Edits to a minibinder against YlqD

The target was the YlqD protein from Bacillaceae, possibly one domain of it. The site was a largely helical surface where nonpolar side chains lay among charged and polar ones. All structures and binding effects here were computed, and only experiments could confirm them.

Target sequence: MQILKKVVVKQILTETSKTRLKEQFLSKQYQLNKELQQLEFVLHKKLKDNKANANYQNSLKQSFQREMQRRKERIRQLEMKLSQLDELELGSEVREGSIQMIEEVEEGDNWEEIMKGTEIVVKNGMVHEIRKGGMQDDD

Starting 66-residue binder: SVEKLKRIIRRFMREFRERGNEEMYNRLKEVYENSGDNEEELFERIQRVFDELGEDSFAAFLFYLA

In silico complex, binder last:
Amino acid sequence: MQILKKVVVKQILTETSKTRLKEQFLSKQYQLNKELQQLEFVLHKKLKDNKANANYQNSLKQSFQREMQRRKERIRQLEMKLSQLDELELGSEVREGSIQMIEEVEEGDNWEEIMKGTEIVVKNGMVHEIRKGGMQDDD
Amino acid sequence: SVEKLKRIIRRFMREFRERGNEEMYNRLKEVYENSGDNEEELFERIQRVFDELGEDSFAAFLFYLA
């Protein structure tokens, strides 16, 4: 029987990967800021074009502000990640995210071993280590 | 304008069908076919479709309103 399991991916921080992660976070932050500017521009234009319809203006404001707030929160999270990255020493492990794997489960298998999490550690683009038996991470 | 919203709906209908998302396609088609001349009502119905189906791409729709 096949089940889906979450696999945590971690990156060993090298000079190269730290620079690449930082550039990745900054690039995403730049993109989100551009989207915020675009949302503000479109909203301003739509409000101007619909001055006589107060209900529509409120609806537009609510819709746009919701999308803008989602992006502002992501920007704040990226700022925290950048700050954390600056504090890490080379050789540290940084959580990169998670993927899914398929695992075979058979009668007689140890259930506790199946429930243990799996981690993949990557270093410089290569799978450095596969860890089984780690506890679920705080996510 | 209503006409601009309808053009944007058709664009998204095509894109969702190409991605195999028949549910979004059918719901947007329903909105497109049953729309009147009220831009506010049409906009709100469109947003409701995205919200009810949990679709994350509503910001892309908003970008086309310019």
């Amino acid at each position: 029987m096949q089940i889906l399991k979450k696999v945590v991916v971690k990156q060993i921080l090298t000079e190269t990967s730290k620079t690449r992660l930082k550039e990745q976070f900054l690039s995403k932050q730049y993109q989100l800021n551009k989207e915020l500017q675009q949302l503000e521009f479109v909203l301003h234009k739509k409000l101007k074009d619909n001055k006589a319809n107060a209900n529509y203006q409120n609806s537009l404001k609510q819709s746009f502000q919701r999308e803008m707030q989602r992006r502002k929160e992501r920007i704040r999270q990226l700022e925290m990640k950048l700050s954390q990255l600056d504090e890490l020493e080379l050789g540290s492990e940084v959580r990169e995210g998670s993927i899914q794997m398929i695992e075979e489960v058979e009668e007689g298998d140890n259930w506790e071993e199946i429930m243990k999490g799996t981690e993949i550690v990557v270093k410089n683009g290569m799978v450095h280590e596969i860890r089984k038996g780690g506890m679920q991470d705080d996510d | 304008s209503v006409e601009k919203l309808k053009r944007i709906i058709r664009r998204f209908m095509r894109e969702f069908r190409e991605r195999g998302n028949e549910e979004m396609y059918n719901r947007l088609k329903e909105v497109y076919e049953n729309s009147g001349d009220n831009e506010e009502e049409l906009f709100e119905r469109i947003q409701r479709v995205f919200d009810e189906l949990g679709e994350d791409s509503f910001a892309a729709f908003l970008f086309y309103l310019a």

The binder initially met the target mainly through two helices. From helix 3, Glu39 formed a salt bridge with target Lys46, and Phe43 lay against target Tyr56, Leu60 and Ser63. From helix 4, Leu62 rested on target Leu39, Phe64 and Glu67, and Phe63 on target Glu35, Gln38 and Leu39. Below, residues belong to the binder unless marked as the target's.

Candidate 1. Relative to the starting design, tyrosine in place of Glu39 and isoleucine in place of Glu40 made a far poorer predicted binder. Glu39 had paired with target Lys46 and hydrogen-bonded to target Tyr56, while Glu40 had lain against target Asn55 and Tyr56. With both helix 3 carboxylates gone, no reliable binding arrangement emerged, and the starting design was kept.

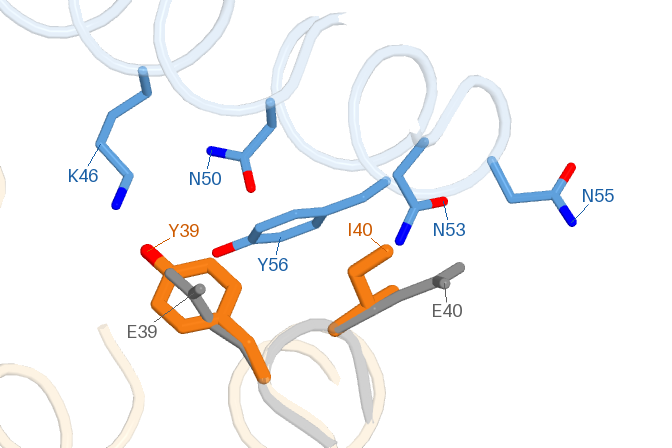
Tyr39 and Ile40, laid onto the earlier pose near target Lys46, Asn55 and Tyr56, with old side chains gray, new ones orange and target residues blue. Here and below, any dashes link polar atoms that lie close in one sampled model; the text follows the consensus of the predictions, so the two can differ.

Candidate 2. The computed binding call for serine in place of Glu44, histidine in place of Gln47, proline in place of Leu65 and asparagine in place of Ala66 was a large loss. The first two positions had hydrogen-bonded to target Ser59 and Ser63, and the others had covered target Lys46, Phe64 and Val42. The candidate could not be placed confidently. Proline may have disrupted helix 4, but its effect was not isolated.

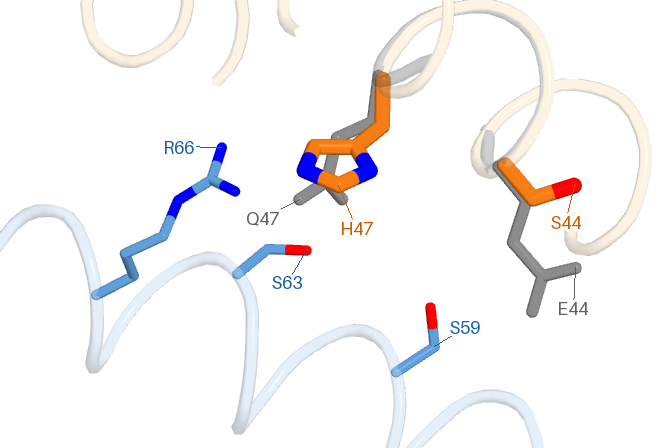
Ser44 and His47, laid onto the earlier pose near target Ser59, Ser63 and Arg66.

Candidate 3. Glycine in place of Ala59 and isoleucine in place of Phe63 left the predicted hold tighter. In helix 4, Ile63 kept the contacts with target Glu35, Gln38 and Leu39, while Gly59 only grazed target Glu67, where alanine had rested. Smaller side chains may have let the helix seat better, although Glu44 lost its bond to target Ser59 and Leu65 left target Lys46. Both edits were carried forward.

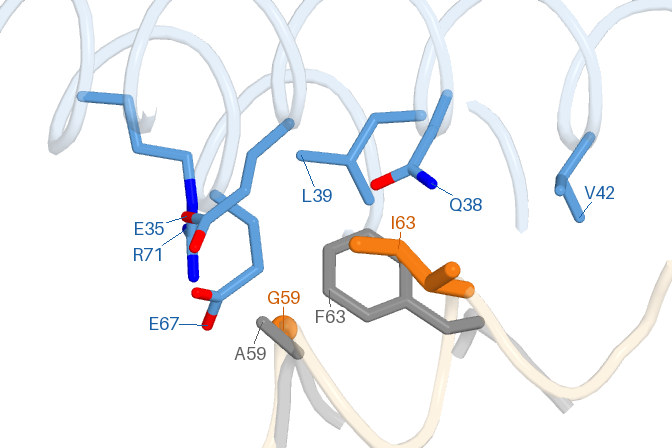
Gly59 and Ile63 with target Glu35, Gln38, Leu39 and Glu67.

Candidate 4. Relative to the best design so far, tryptophan in place of Phe43 and lysine in place of Leu62 made a far poorer predicted binder. Trp43 still met target Tyr56 and Leu60. Lys62 gained hydrogen bonds to target Ser63 and a salt bridge with target Glu67, but left target Leu39 and approached the positive target Arg66. The new polar bonds may not have repaid lost nonpolar contact, or the larger ring may have fitted badly.

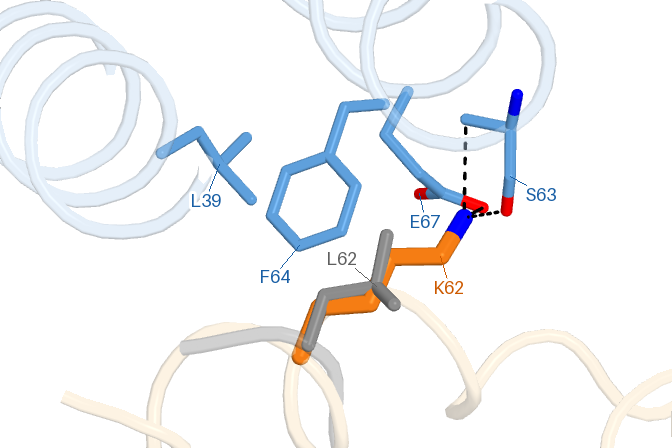
Lys62 with target Leu39, Ser63, Phe64 and Glu67.

Candidate 5. The computed binding call for valine in place of Glu39, glutamine in place of Phe43, aspartate in place of Phe58 and methionine in place of Leu65 was a large loss. No dependable complex emerged. Plausible causes included removing the ring from target Tyr56 and Leu60, and putting a negative charge where Phe58 had lain against target Glu67.

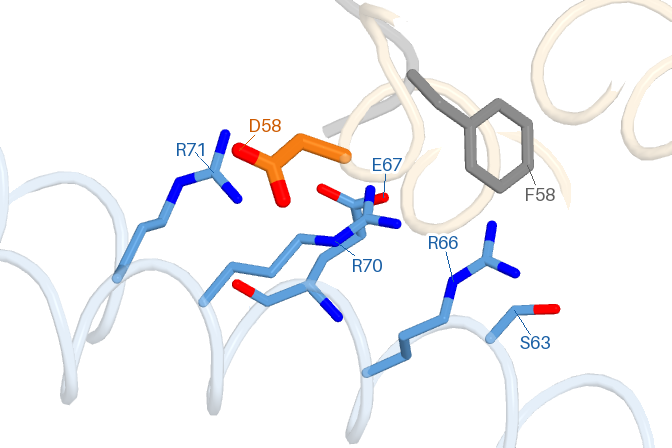
Asp58, laid onto the earlier pose near target Arg66, Glu67 and Arg70.

Candidate 6. Alanine in place of Ile8, glutamine in place of Glu44, lysine in place of Gln47 and leucine in place of Ala60 left the predicted hold tighter. Gln44 turned a faint contact with target Ser59 into a hydrogen bond, which may have helped. Lys47, however, traded a bond to target Ser63 for a like-charge approach to target Arg66. Ala8 made no steady contact, and Leu60 only brushed target Glu35 and Arg71. All four were carried forward, with no single edit earning the credit.

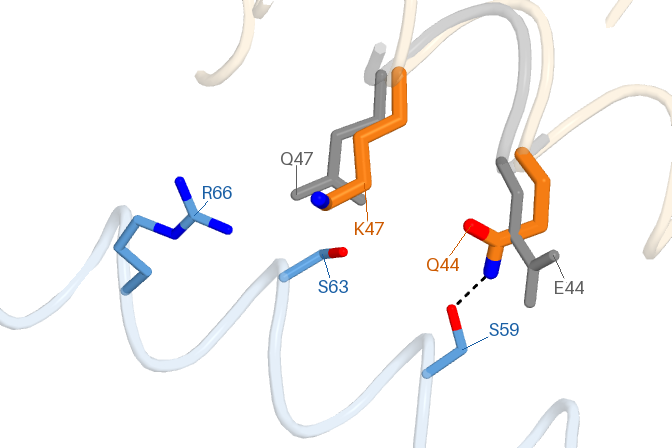
Gln44 and Lys47 with target Ser59, Ser63 and Arg66.

Candidate 7. Relative to the best design so far, arginine in place of Glu15, aspartate in place of Asn38, leucine in place of Glu40 and glutamate in place of Lys47 made an equivalent predicted binder. Glu47 gained a salt bridge with target Arg66 and a hydrogen bond to target Ser63. Positions 40 and 44 lost bonds to target Asn53 and Ser59, perhaps cancelling that benefit. The other two edits lay outside the interface, and none was kept.

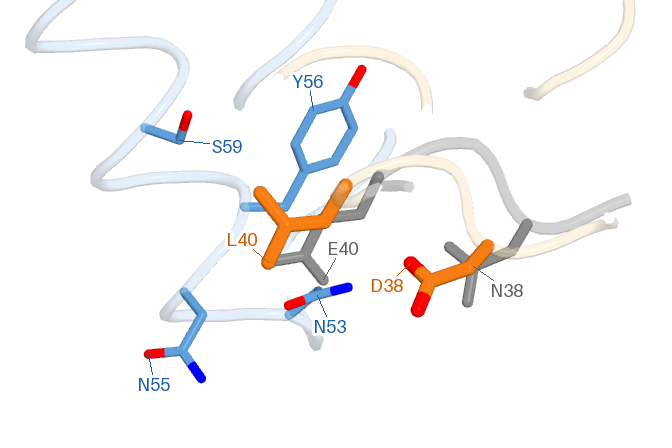
Leu40 and Asp38 with target Asn53, Asn55 and Tyr56.

Candidate 8. The computed binding call for valine in place of Ala8, aspartate in place of Glu52, phenylalanine in place of Leu62 and glycine in place of Ala66 was a large loss. Of the replaced residues, only Leu62 had made firm contact, with target Leu39 and Phe64. A ring may have been too bulky there, though the new placement was too uncertain to show it.

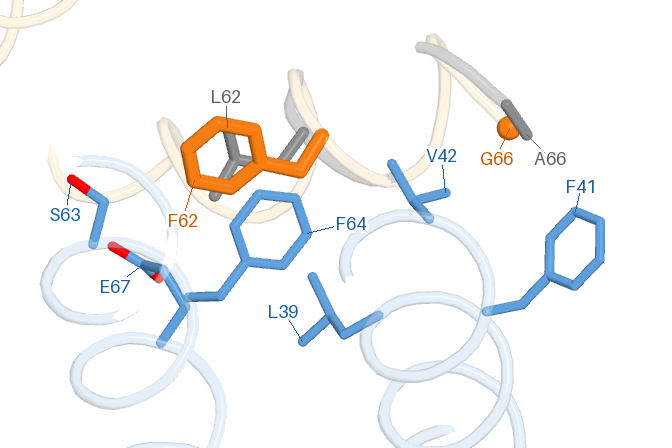
Phe62 and Gly66 with target Leu39, Val42 and Phe64.

Candidate 9. Isoleucine in place of both Leu5 and Lys47, phenylalanine in place of Leu62 and methionine in place of Leu65 left the predicted hold far looser. Leu65 had leaned on target Lys46, but the new contacts could not be trusted. Phe62 was shared with the previous candidate, strengthening the suspicion that it fitted poorly beside target Leu39 and Phe64.

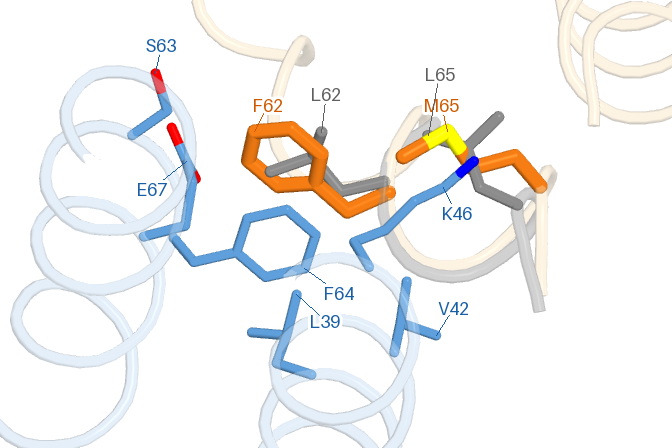
Phe62 and Met65 with target Leu39, Lys46 and Phe64.

Candidate 10. Relative to the best design so far, glutamine in place of Asn34 and glycine in place of Ala66 made an equivalent predicted binder. Position 34, in helix 2, stayed off the interface, and the terminal residue still skimmed target Val42 and Lys45. Neither edit was kept, but Gly66 now seemed an unlikely cause of the loss in candidate 8.

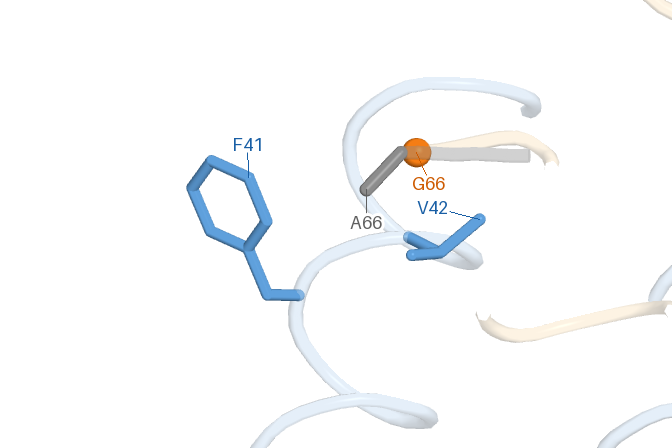
Gly66 with target Phe41 and Val42.

Candidate 11. The computed binding call for methionine in place of both Leu5 and Asp51, with aspartate in place of both Glu39 and Glu40, was essentially no change. The shorter Asp39 stayed against target Tyr56 but lost its hydrogen bond and salt bridge. Asp40 bonded to target Ser59 instead of target Asn53, and Met51 made no steady contact. Met5 settled onto target Tyr56, possibly compensating. The edits were set aside.

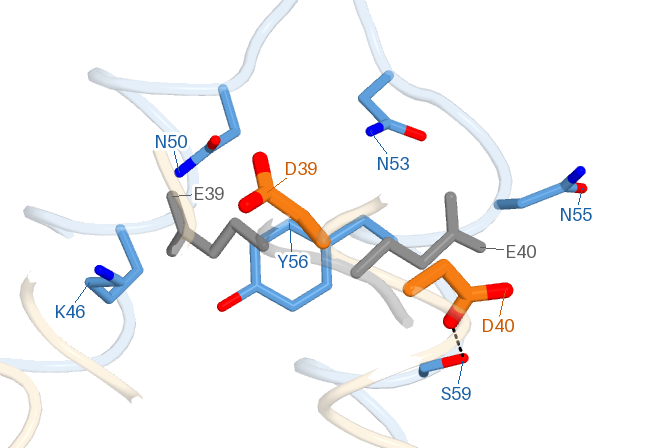
Asp39 and Asp40 with target Lys46, Asn53, Tyr56 and Ser59.

Candidate 12. Lysine in place of Glu39 and methionine in place of Phe43 left the predicted hold far looser. No convincing complex formed. Lysine put a positive charge where glutamate had paired with target Lys46, and methionine removed the flat ring from target Tyr56 and Leu60. Either could have been responsible.

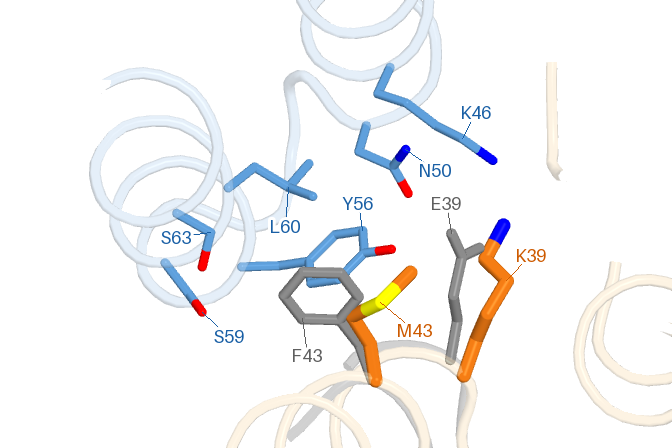
Lys39 and Met43 with target Lys46, Tyr56 and Leu60.

Candidate 13. Relative to the best design so far, asparagine in place of both Glu40 and Phe58, valine in place of Asp51 and glutamine in place of Gly59 made a far poorer predicted binder. Target Glu67 had supported the Phe58 ring and hydrogen-bonded to the Gly59 backbone. The edits may have spoiled that close approach, though the candidate's position remained unresolved.

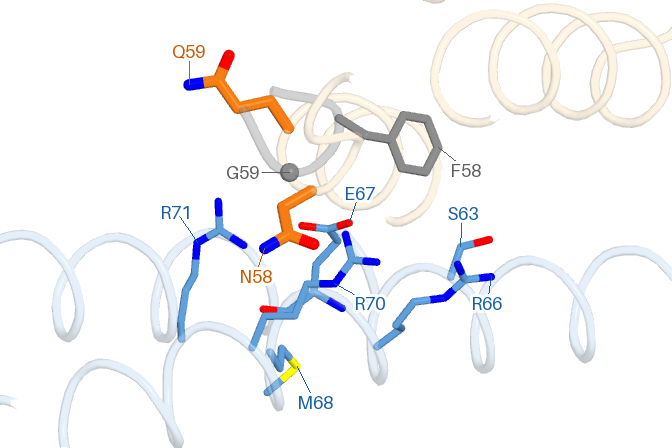
Asn58 and Gln59, laid onto the earlier pose near target Arg66, Glu67 and Arg71.

Candidate 14. The computed binding call for threonine in place of Leu65 and lysine in place of Ala66 was no appreciable change. Where leucine had rested on target Lys46, Thr65 hydrogen-bonded to it through both side chain and backbone. Glu39 lost its salt bridge to that lysine, suggesting an even exchange, and Lys66 only grazed target Val42. Neither edit was kept.

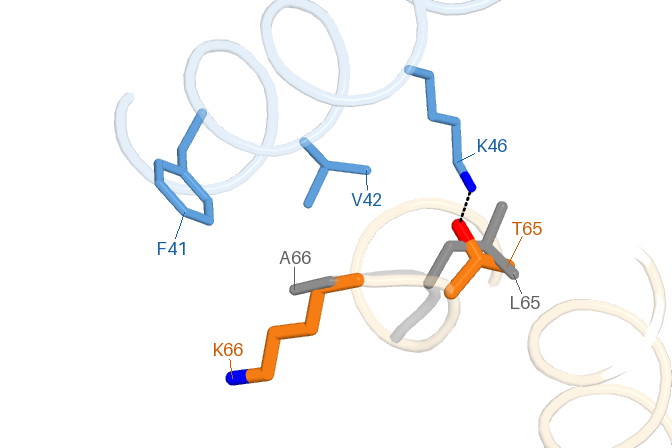
Thr65 and Lys66 with target Phe41, Val42 and Lys46.

Candidate 15. Tyrosine in place of Phe43, threonine in place of Phe58, phenylalanine in place of Leu60 and lysine in place of Ala66 left the predicted hold far looser. No reliable arrangement was found. A hydroxyl may have been unwelcome near target Leu60, or threonine too small to replace the ring against target Glu67.

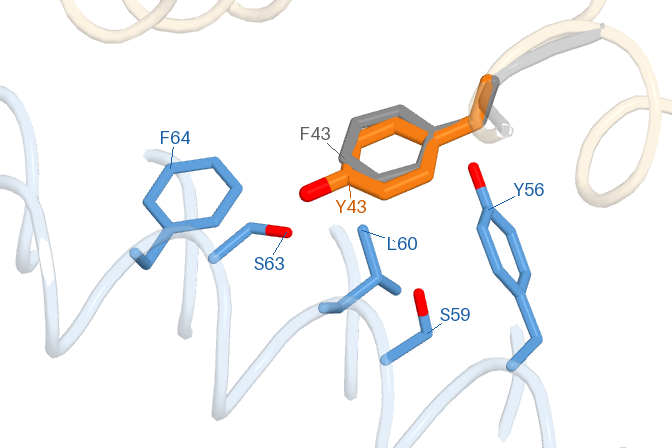
Tyr43, laid onto the earlier pose near target Tyr56, Leu60 and Phe64.

Candidate 16. Relative to the best design so far, leucine in place of Glu40 and alanine in place of Tyr64 made an equivalent predicted binder. Leu40 kept contact with target Asn55 and Tyr56 without the hydrogen bond to target Asn53, which therefore seemed dispensable. Position 64 had no steady target contact either way. The edits were not retained.

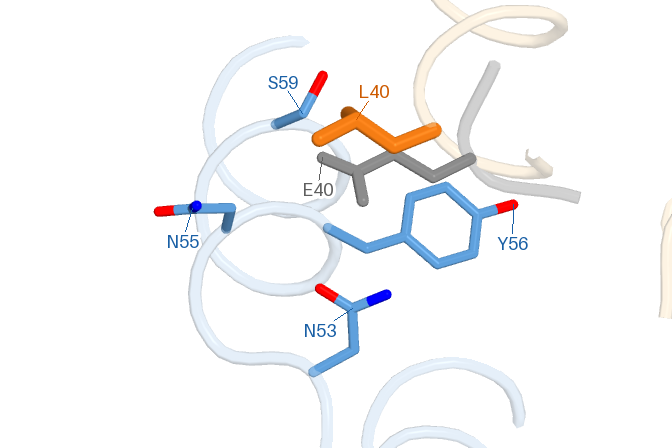
Leu40 with target Asn53, Asn55 and Tyr56.

Candidate 17. The computed binding call for alanine in place of Lys47 and glycine in place of Ala66 was essentially no change. Ala47 removed the like charge near target Arg66 and lightly touched target Ser63, while Gly66 remained peripheral. The apparent repulsion had probably cost little, and neither edit was kept.

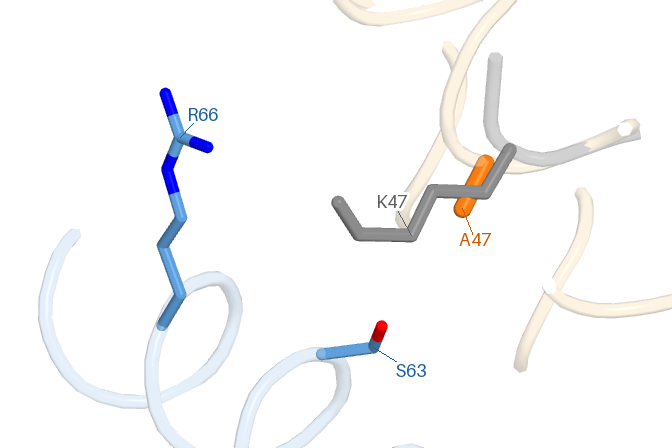
Ala47 with target Ser63 and Arg66.

Candidate 18. Alanine in place of both Ser35 and Lys47 left the predicted hold about as it was. Loop position 35 stayed off the interface, and Ala47 again only brushed target Ser63. This supported the inference that charge at position 47 mattered little. The best design so far stood.

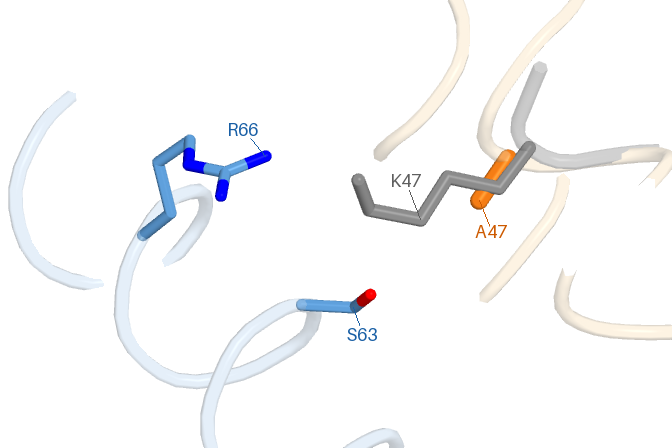
Alanine in place of Lys47, with target Ser63 and Arg66.

Candidate 19. Relative to the best design so far, histidine in place of Phe58 and methionine in place of Ile63 made an equivalent predicted binder. His58 exchanged contact with target Glu67 for a hydrogen bond to target Arg66. Met63 kept isoleucine's partners and added a backbone bond to target Gln38. Perhaps offsetting this, Gly59 lost its bond to target Glu67 and Leu62 left target Leu39. Neither edit was kept.

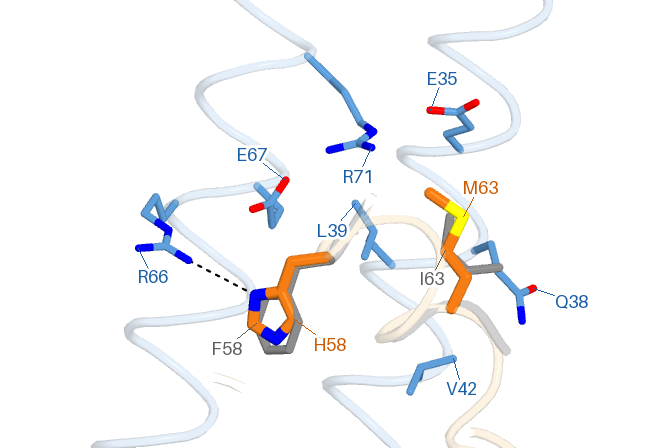
His58 and Met63 with target Gln38, Leu39, Arg66 and Glu67.

The overall best was candidate 6, which carried Gly59 and Ile63 from candidate 3 along with Ala8, Gln44, Lys47 and Leu60. It was predicted to bind far better than the start, with a confidently modelled interface.

Final sequence: SVEKLKRAIRRFMREFRERGNEEMYNRLKEVYENSGDNEEELFQRIKRVFDELGEDSFGLFLIYLA

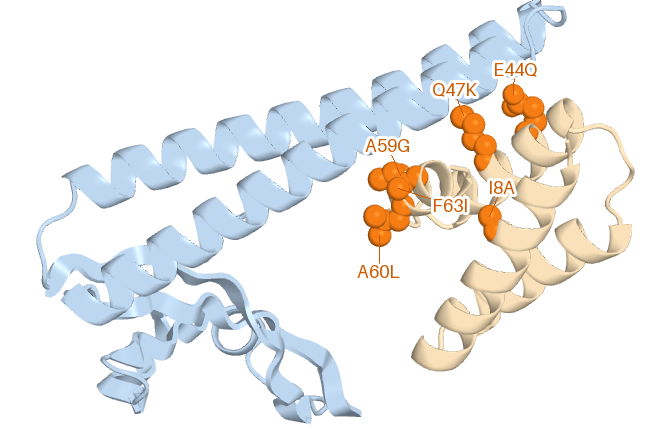
The final complex, with the target pale blue, the binder pale orange and side chains that differ from the start as orange spheres.

The predictions favored a nonpolar center, with Phe43 against target Tyr56 and Leu60, and Leu62 against target Leu39 and Phe64. Every candidate that altered either fared far worse, although always alongside other edits. They also favored glycine at 59, close to target Glu67, paired with isoleucine at 63 against target Glu35, Gln38 and Leu39. Methionine was tolerated at 63, and position 58 appeared to want a ring, either phenylalanine or histidine.

Around that center, the predictions favored an acidic residue at 39 beside target Tyr56, and the best design used glutamine at 44 to bond with target Ser59. Positions 40, 47, 65 and 66 accepted varied side chains, and new polar bonds there brought no net predicted gain. The choices to avoid, all inferred from combined edits, were replacing Phe43, putting a ring or a charge at 62, removing the acid at 39, and using small polar residues at 58, glutamine at 59 or proline at 65.